Engineer: The target is a lysozyme inhibitor LprI family protein from Limnobacter, possibly one domain of it: MLSNCDATQQSMYFCAWRDLLQAEQQLDTFVAKPENASASCRKSIERGLSQWRKKRDAHCKAQTLQEFGEGSMGPTADLMCRTQATQDKRVQMKAHASRLCVKH

The starting binder is this nanobody, numbered sequentially along its chain: QVQLQESGGGLVQPGGSLRLSCAASGSISGLVNVGWYRQDPGKGRELVALIYRGGNIDYAGSVKGRFTISRDNAKNTVYLEMSSLKPEDTAVYYCNALLLLGSRGYQFFWGQGTQVTVSS

Co-folded model of the target and the binder:
Amino acid sequence: MLSNCDATQQSMYFCAWRDLLQAEQQLDTFVAKPENASASCRKSIERGLSQWRKKRDAHCKAQTLQEFGEGSMGPTADLMCRTQATQDKRVQMKAHASRLCVKH
Amino acid sequence: QVQLQESGGGLVQPGGSLRLSCAASGSISGLVNVGWYRQDPGKGRELVALIYRGGNIDYAGSVKGRFTISRDNAKNTVYLEMSSLKPEDTAVYYCNALLLLGSRGYQFFWGQGTQVTVSS
């Protein structure tokens, strides 16, 4: 297991990729729980998340290209941007969990 | 909140030397990797030097042998010693730090930049 995530650009990249996968799994697990999304609306939530991911990816790519140019830290910074956005999305959805698929 | 403050820029003749400093302040768990980038107007930032927590260092080919990056972890400060300066080294130099922020993980932070001008 990689235990030194800040020793080289390669280790930083792999750890950033691992962190993104973990953030994605946390979001998917949150949406899969019945108390957070009913089965009847999960397809709608997942469709919304698919569109949100496209926006996240475009934003993170554009921002990191602006900041790092063609530099070797750009790909790692992109993964870190996506990770933070995904964690923030889960926190946002968790704060509004009672309203995810509930009509008023 | 985290702030990076660059200092040490200025006007210097070709062949001259400058020492840039980048000091981190605010609530941080510690500097992880710190680098210097430089930028011409309207272009992306070019890596100049990157020093890792473990002491490994990457230099851009154009500055290798002329610039030296170092860090003082006790002061949360990174230095760029610039020697044999050339007109093509003229740019705004930015400090970039990778910080570990508790449970949020790693995040990059940028300073405001410091102008280095090498007059021909």

How does it sit?

Analyst: Every structure and binding effect here is computed, so however believable, none is a measurement. The binder's CDR1 and CDR2 meet the target's D6 to M12, a loop running into a helix. Its CDR3, helped by framework Y37 and W110, covers a largely hydrophobic helical patch that includes the target's F68, M73, A77 and M80.

Engineer: What about a mutant with I to L at position 28 and D to E at position 58 of the binder?

Analyst: I28 in CDR1 has no lasting contact, while D58 in CDR2 hydrogen-bonds to the target's Q9. The pair is predicted to bind better and becomes the best design so far. L28 stays clear, but E58 rests against the target's T8 and Q9 and bonds to Q9's backbone. Its extra reach may help, though neither substitution is isolated.

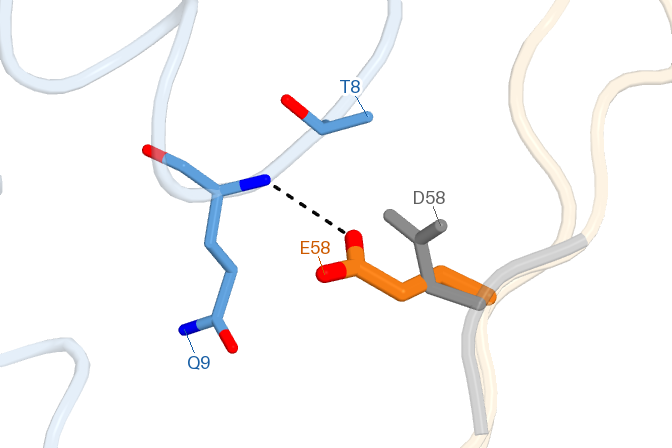
D to E at position 58 beside the target's T8 and Q9, with the old side chain gray, the new one orange and target residues blue. Dashes in these pictures mark polar contacts in a single prediction; the text goes by what most predictions agree on, which may be fewer bonds.

Engineer: From there, N to R at position 33 and F to Q at position 108?

Analyst: N33 in CDR1 grazes the target's M12, and F108 in CDR3 nestles among its F68, M73, A77 and M80. Computed binding goes down sharply, with no reliable placement of the binder. A polar amide probably replaces that greasy ring poorly, although the arginine may also hurt.

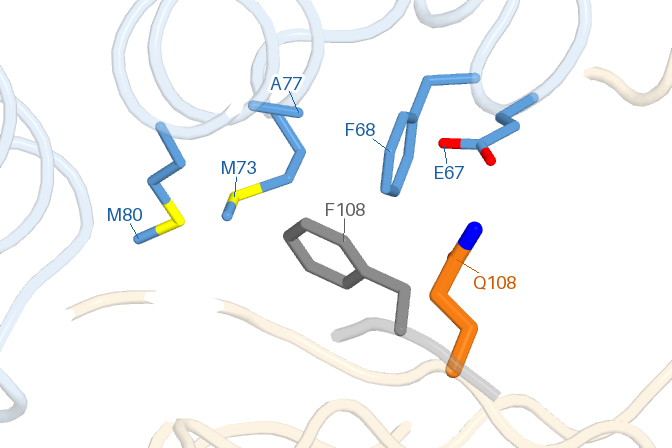
F to Q at position 108, with the target's F68, M73, A77 and M80.

Engineer: And Y to V at position 52 with Y to W at position 106?

Analyst: Y52 in CDR2 covers the target's D6, A7, T8 and M12 and bonds to its Q9 backbone; Y106 in CDR3 leans on its M80. The mutant is predicted to bind worse. The binder shifts, with V52 touching only Q9 and W106 spanning the target's C5, D6, M12 and M80. That wider coverage apparently cannot replace what Y52 supplies.

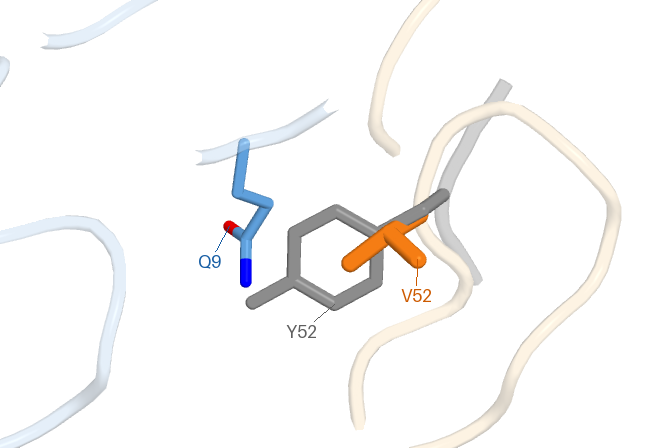
Y to V at position 52, with the target's Q9.

Engineer: How about N to L at position 33, Y to S at position 52 and L to K at position 98?

Analyst: All three original residues meet the target's M12: N33 faintly, L98 from CDR3, and Y52 as part of its broad contact. This is computed to be strongly unfavorable, and the model cannot settle on a complex. Removing a ring and adding charge beside methionine could both cost hydrophobic contact.

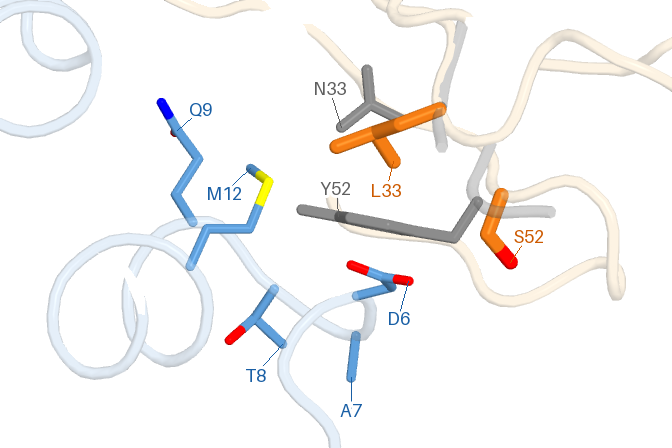
Y to S at position 52 and N to L at position 33, with the target's D6 to Q9 and M12.

Engineer: Within CDR3, R to L at position 104, G to A at position 105 and Y to Q at position 106?

Analyst: R104 brushes the target's Q84, G105's backbone bonds to that glutamine, and Y106 lies against the target's M80. Computed binding goes down steeply. The docking is uncertain, but losing glycine's flexibility or tyrosine's flat face could unseat the loop.

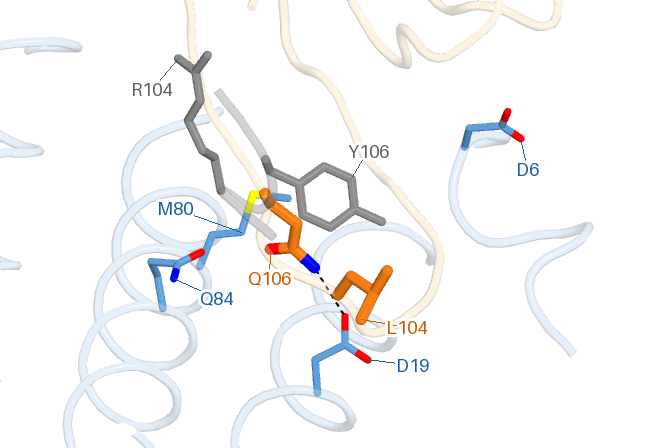
Y to Q at position 106 and R to L at position 104, with the target's M80 and Q84.

Engineer: What of V to Q at position 32, Y to L at position 52 and R to N at position 53?

Analyst: All three meet the target's D6: V32 in CDR1 by packing, R53 in CDR2 through a salt bridge, and Y52 with its ring. The mutant is predicted to bind far worse and has no trustworthy arrangement. Losing the charge pair and the ring together plausibly loosens the hold on that loop.

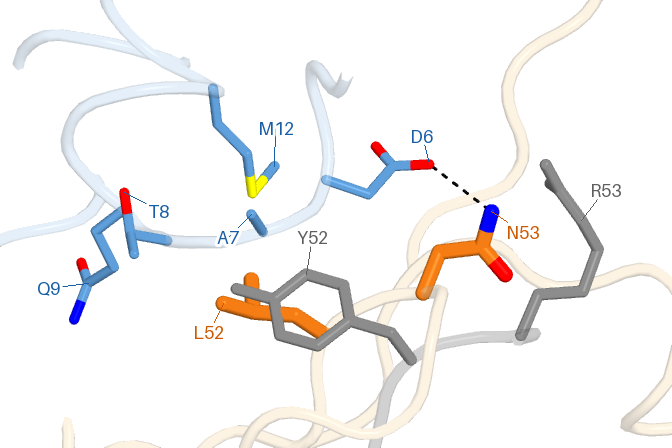
Y to L at position 52 and R to N at position 53, with the target's D6 to Q9 and M12.

Engineer: Suppose Y to W at position 52, E to G at position 58 and L to A at position 98?

Analyst: Y52 and E58 both bond to the target's Q9 backbone, and L98 touches its M12. The set is computed to be very unfavorable, leaving the binder's position unresolved. Tryptophan lacks tyrosine's hydroxyl and the other substitutions strip away side chain, so several losses may add up.

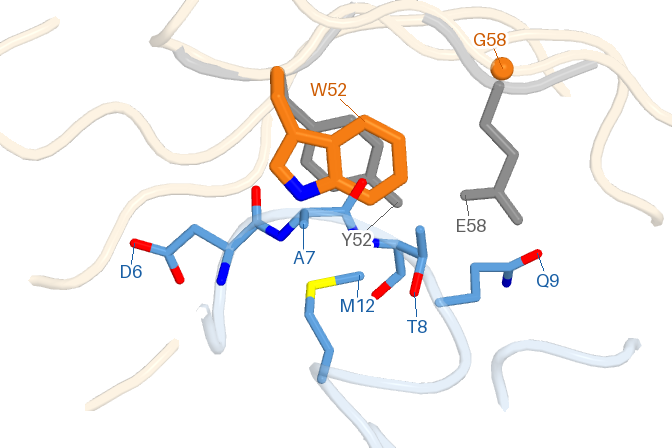
Y to W at position 52 and E to G at position 58, with the target's D6 to Q9 and M12.

Engineer: Take E to Y at position 58, Y to V at position 106 and F to R at position 108.

Analyst: E58 holds the target's T8 and Q9, Y106 its M80, and F108 its hydrophobic patch. Computed binding goes down heavily, and no dependable complex emerges. CDR3 loses two aromatics and brings a charge to a nonpolar surface, which is a likely cause.

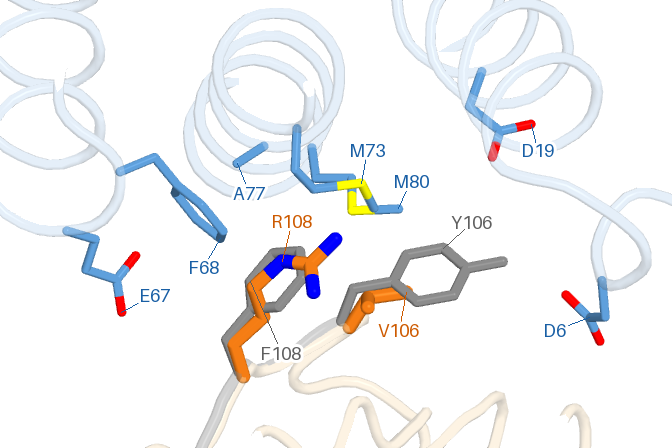
F to R at position 108 and Y to V at position 106, with the target's F68, M73, A77 and M80.

Engineer: What happens with L to I at position 28, R to S at position 104 and Q to K at position 107?

Analyst: L28 and CDR3's Q107 have no regular partner, and R104 only skims the target's Q84. Computed binding is about unchanged, so the best design so far stays. I28 and S104 make no stable contact, K107 brushes the target's M80, and gains and losses elsewhere seem to balance. These positions look tolerant.

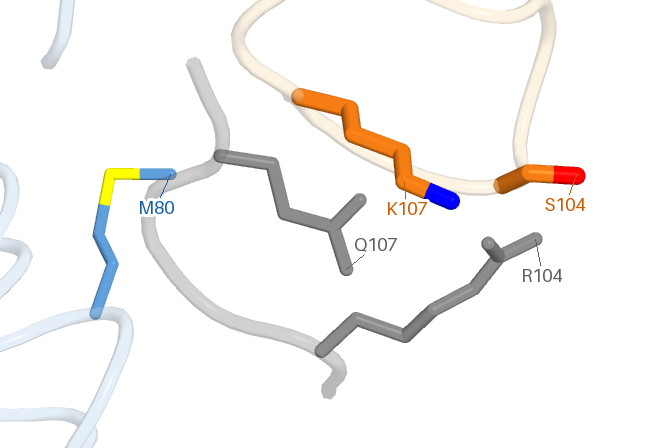
R to S at position 104 and Q to K at position 107, with the target's M80.

Engineer: And V to F at position 32, N to Y at position 56 and F to V at position 108?

Analyst: V32 sits against the target's D6, N56 in CDR2 lightly meets its A7, and F108 fills the patch. The mutant is predicted to bind much worse, with no convincing docking. Valine may be too small for the patch, or the two added rings may crowd the target's loop.

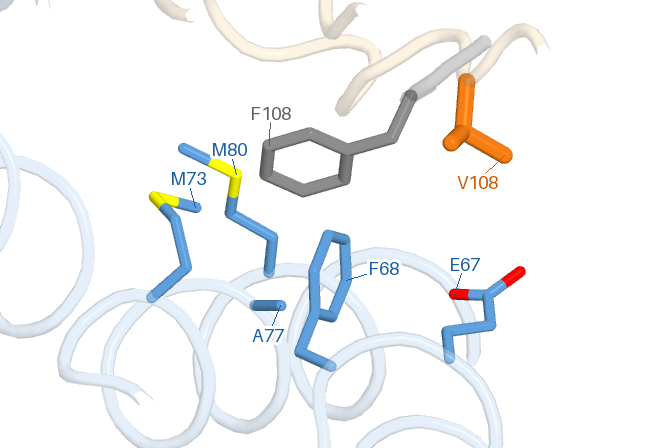
F to V at position 108, with the target's F68, M73, A77 and M80.

Engineer: How about E to D at position 58, L to N at position 100 and Q to K at position 107?

Analyst: E58 engages the target's T8 and Q9, while L100 and Q107 in CDR3 make no sustained contact. Computed binding goes up, making this the best design so far. D58 keeps a hydrogen bond to Q9, N100 and K107 stay clear, and the binder's W110 gains a bond to the target's E67. The contacts do not reveal which substitution helps.

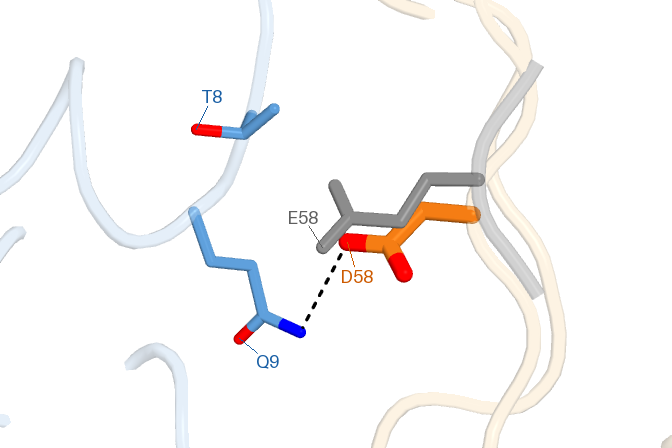
E to D at position 58, with the target's T8 and Q9.

Engineer: On that design, N to D at position 33, L to F at position 98 and Y to R at position 106?

Analyst: N33 grazes the target's M12, L98 grazes its M12 and M80, and Y106 rests on M80. This is computed to be highly unfavorable. F98 presses on both methionines and R106 forms a salt bridge to the target's D6, but the binder's G105 loses its bond to the target's Q84. The new contacts may not repay the lost tyrosine, and D33, still skimming M12, puts charge near a nonpolar group.

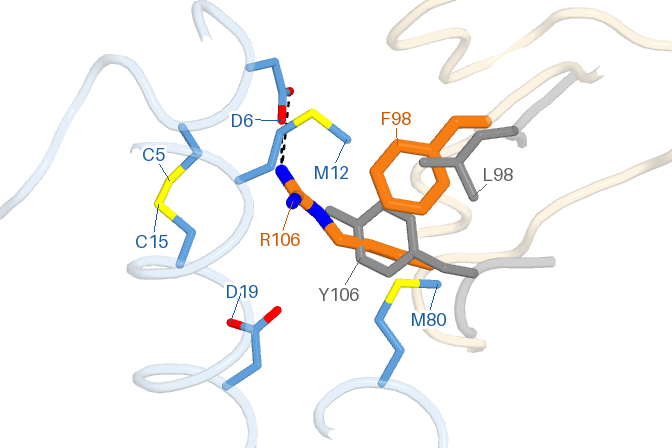
Y to R at position 106 and L to F at position 98, with the target's D6, M12 and M80.

Engineer: What about Y to Q at position 52, D to S at position 58 and F to K at position 108?

Analyst: Y52 spans the target's loop, D58 bonds to its Q9, and F108 occupies its hydrophobic patch. The mutant is predicted to bind far worse, and its placement is unreliable. Both regions of the interface probably lose an aromatic anchor at once.

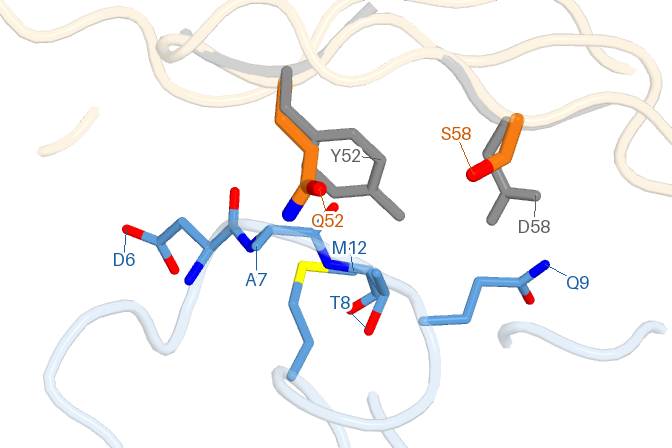
Y to Q at position 52 and D to S at position 58, with the target's D6 to Q9 and M12.

Engineer: Consider D to L at position 58, G to K at position 105 and Y to K at position 106.

Analyst: D58 bonds to the target's Q9, G105's backbone to its Q84, and Y106 covers its M80. Computed binding goes down. L58 and K106 only skim those partners, K105 lies against Q84, and the binder's Y52 loses its bond to Q9. Trading hydrogen bonds for loose contact likely contributes.

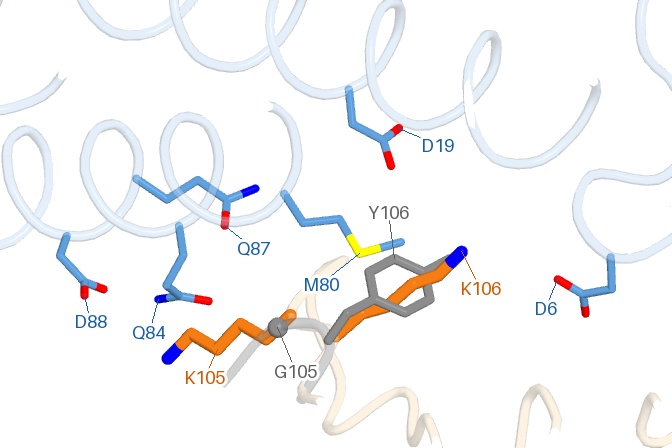
Y to K at position 106 and G to K at position 105, with the target's M80, Q84 and D88.

Engineer: And V to M at position 34, D to E at position 58 and R to S at position 104?

Analyst: V34 in CDR1 has no consistent contact, D58 bonds to the target's Q9, and R104 brushes its Q84. The combination is computed to be favorable and becomes the best design so far. E58 regains the target's T8 and the Q9 backbone, S104 still brushes Q84, and M34 stays off the target. Since both directions of the swap at position 58 appear in improved mutants, glutamate alone cannot take the credit.

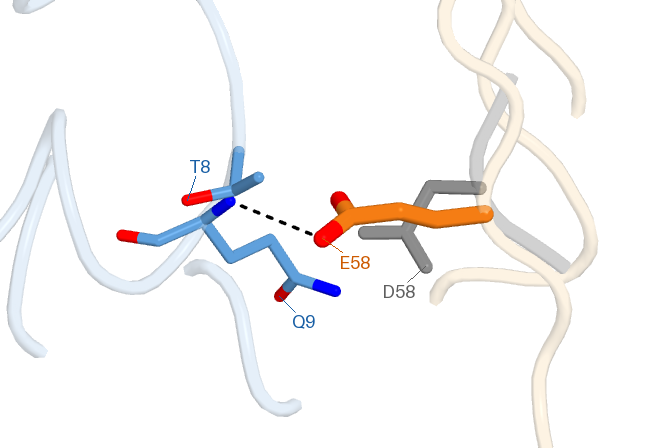
D to E at position 58, with the target's T8 and Q9.

Engineer: Building on that, G to S at position 105 and F to R at position 108?

Analyst: G105's backbone bonds to the target's Q84, and F108 contacts its F68, M73, A77 and M80. Computed binding goes down markedly. S105 still bonds to Q84, though the binder's S103 no longer does, and R108 retains only F68. Leaving much of the patch without its ring is the likelier cause.

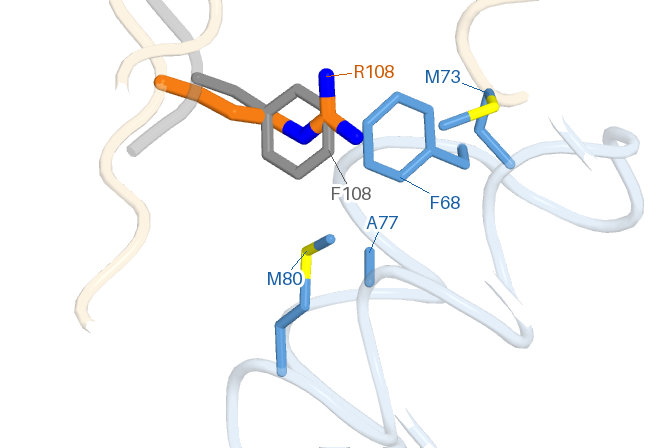
F to R at position 108, with the target's F68, M73, A77 and M80.

Engineer: What of N to D at position 33 with S to R at position 104?

Analyst: N33 lightly touches the target's M12, and S104 its Q84. The pair is predicted to bind much worse. Both light contacts persist, but the binder's L47 leaves the target's Q9 and its W110 loses the bond to the target's E67. Earlier leading designs carry R104, so suspicion falls on D33, whose charge may be costly to bury. The contacts alone do not explain so large a drop.

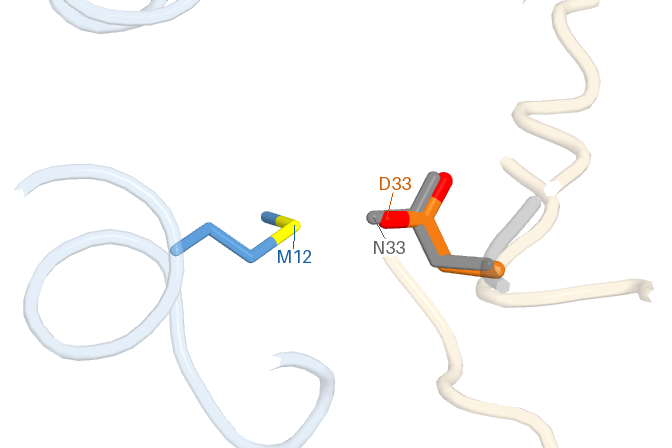
N to D at position 33, with the target's M12.

Engineer: How about N to G at position 56, G to R at position 105 and F to Y at position 108?

Analyst: N56 bonds to the target's A7 backbone, G105 to its Q84, and F108 sits in the patch. This is computed to be strongly unfavorable. G56 loses contact, Y108 keeps the target's F68, M73 and A77 but not M80, and R105 forms a salt bridge to its D88. That bridge apparently cannot offset the lost backbone bonds and packing.

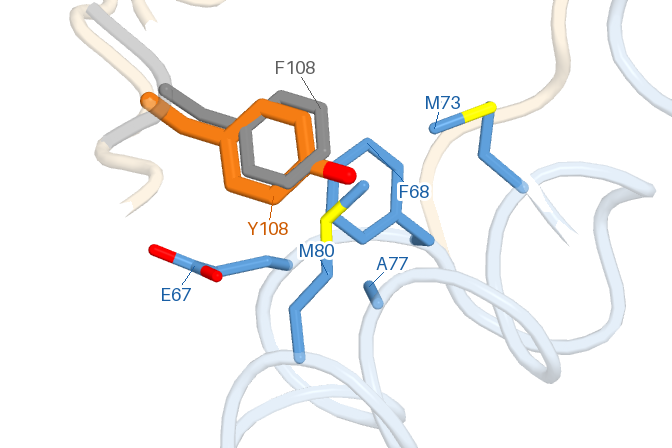
F to Y at position 108, with the target's F68, M73, A77 and M80.

Engineer: And L to Y at position 98, S to D at position 104 and F to Q at position 108?

Analyst: L98 skims the target's M12 and M80, S104 skims its Q84, and F108 covers the patch. Computed binding goes down a long way. Y98 reaches the target's M12, M73 and M80, but Q108 bonds to its E67 instead of filling the patch. D104 still skims Q84, while the binder's S103 and G105 lose their bonds to it. A nearby ring seemingly cannot stand in for F108.

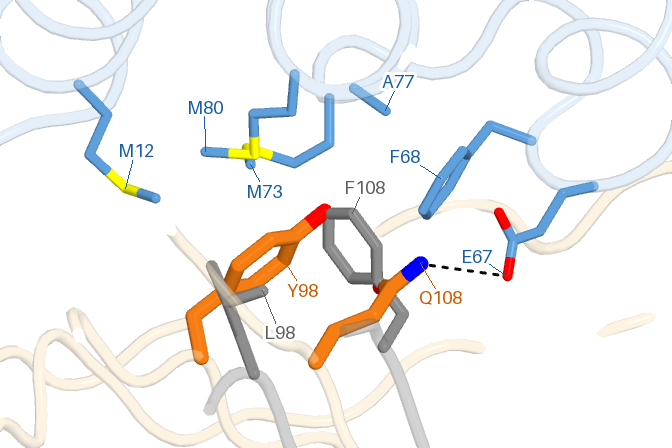
F to Q at position 108 and L to Y at position 98, with the target's M12, E67, F68, M73 and M80.

Engineer: Which design comes out best overall?

Analyst: It carries L28, M34, E58, N100, S104 and K107, and is predicted to bind far better than the start, with a confidently modelled interface: QVQLQESGGGLVQPGGSLRLSCAASGSLSGLVNMGWYRQDPGKGRELVALIYRGGNIEYAGSVKGRFTISRDNAKNTVYLEMSSLKPEDTAVYYCNALLNLGSSGYKFFWGQGTQVTVSS

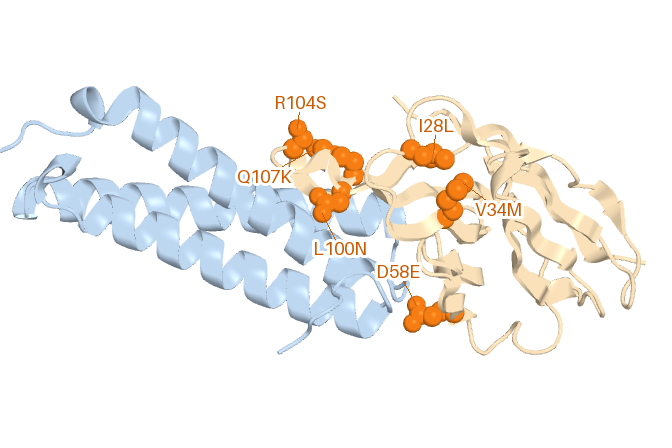
The final complex, target pale blue and binder pale orange, with side chains that differ from the start as orange spheres.

Engineer: So what does this target want?

Analyst: The predictions favor two aromatic anchors on the binder: F108 in the target's F68, M73, A77 and M80 patch, and Y52 across its D6 to M12 stretch. Around them, they favor Y106 against the target's M80, G105 with its backbone bonded to the target's Q84, and D or E at position 58 for the target's Q9. The binder's V32 and N56 support the loop contact, while its framework Y37, R45 and W110 hold the target's E67 and F68.

There appears to be room for change at binder positions 28, 34, 100, 104 and 107. The predictions argue against replacing either anchor, adding charge at position 33, or giving up packing and backbone bonds for a new salt bridge. Every mutant combines substitutions, so these preferences for individual positions remain inferences.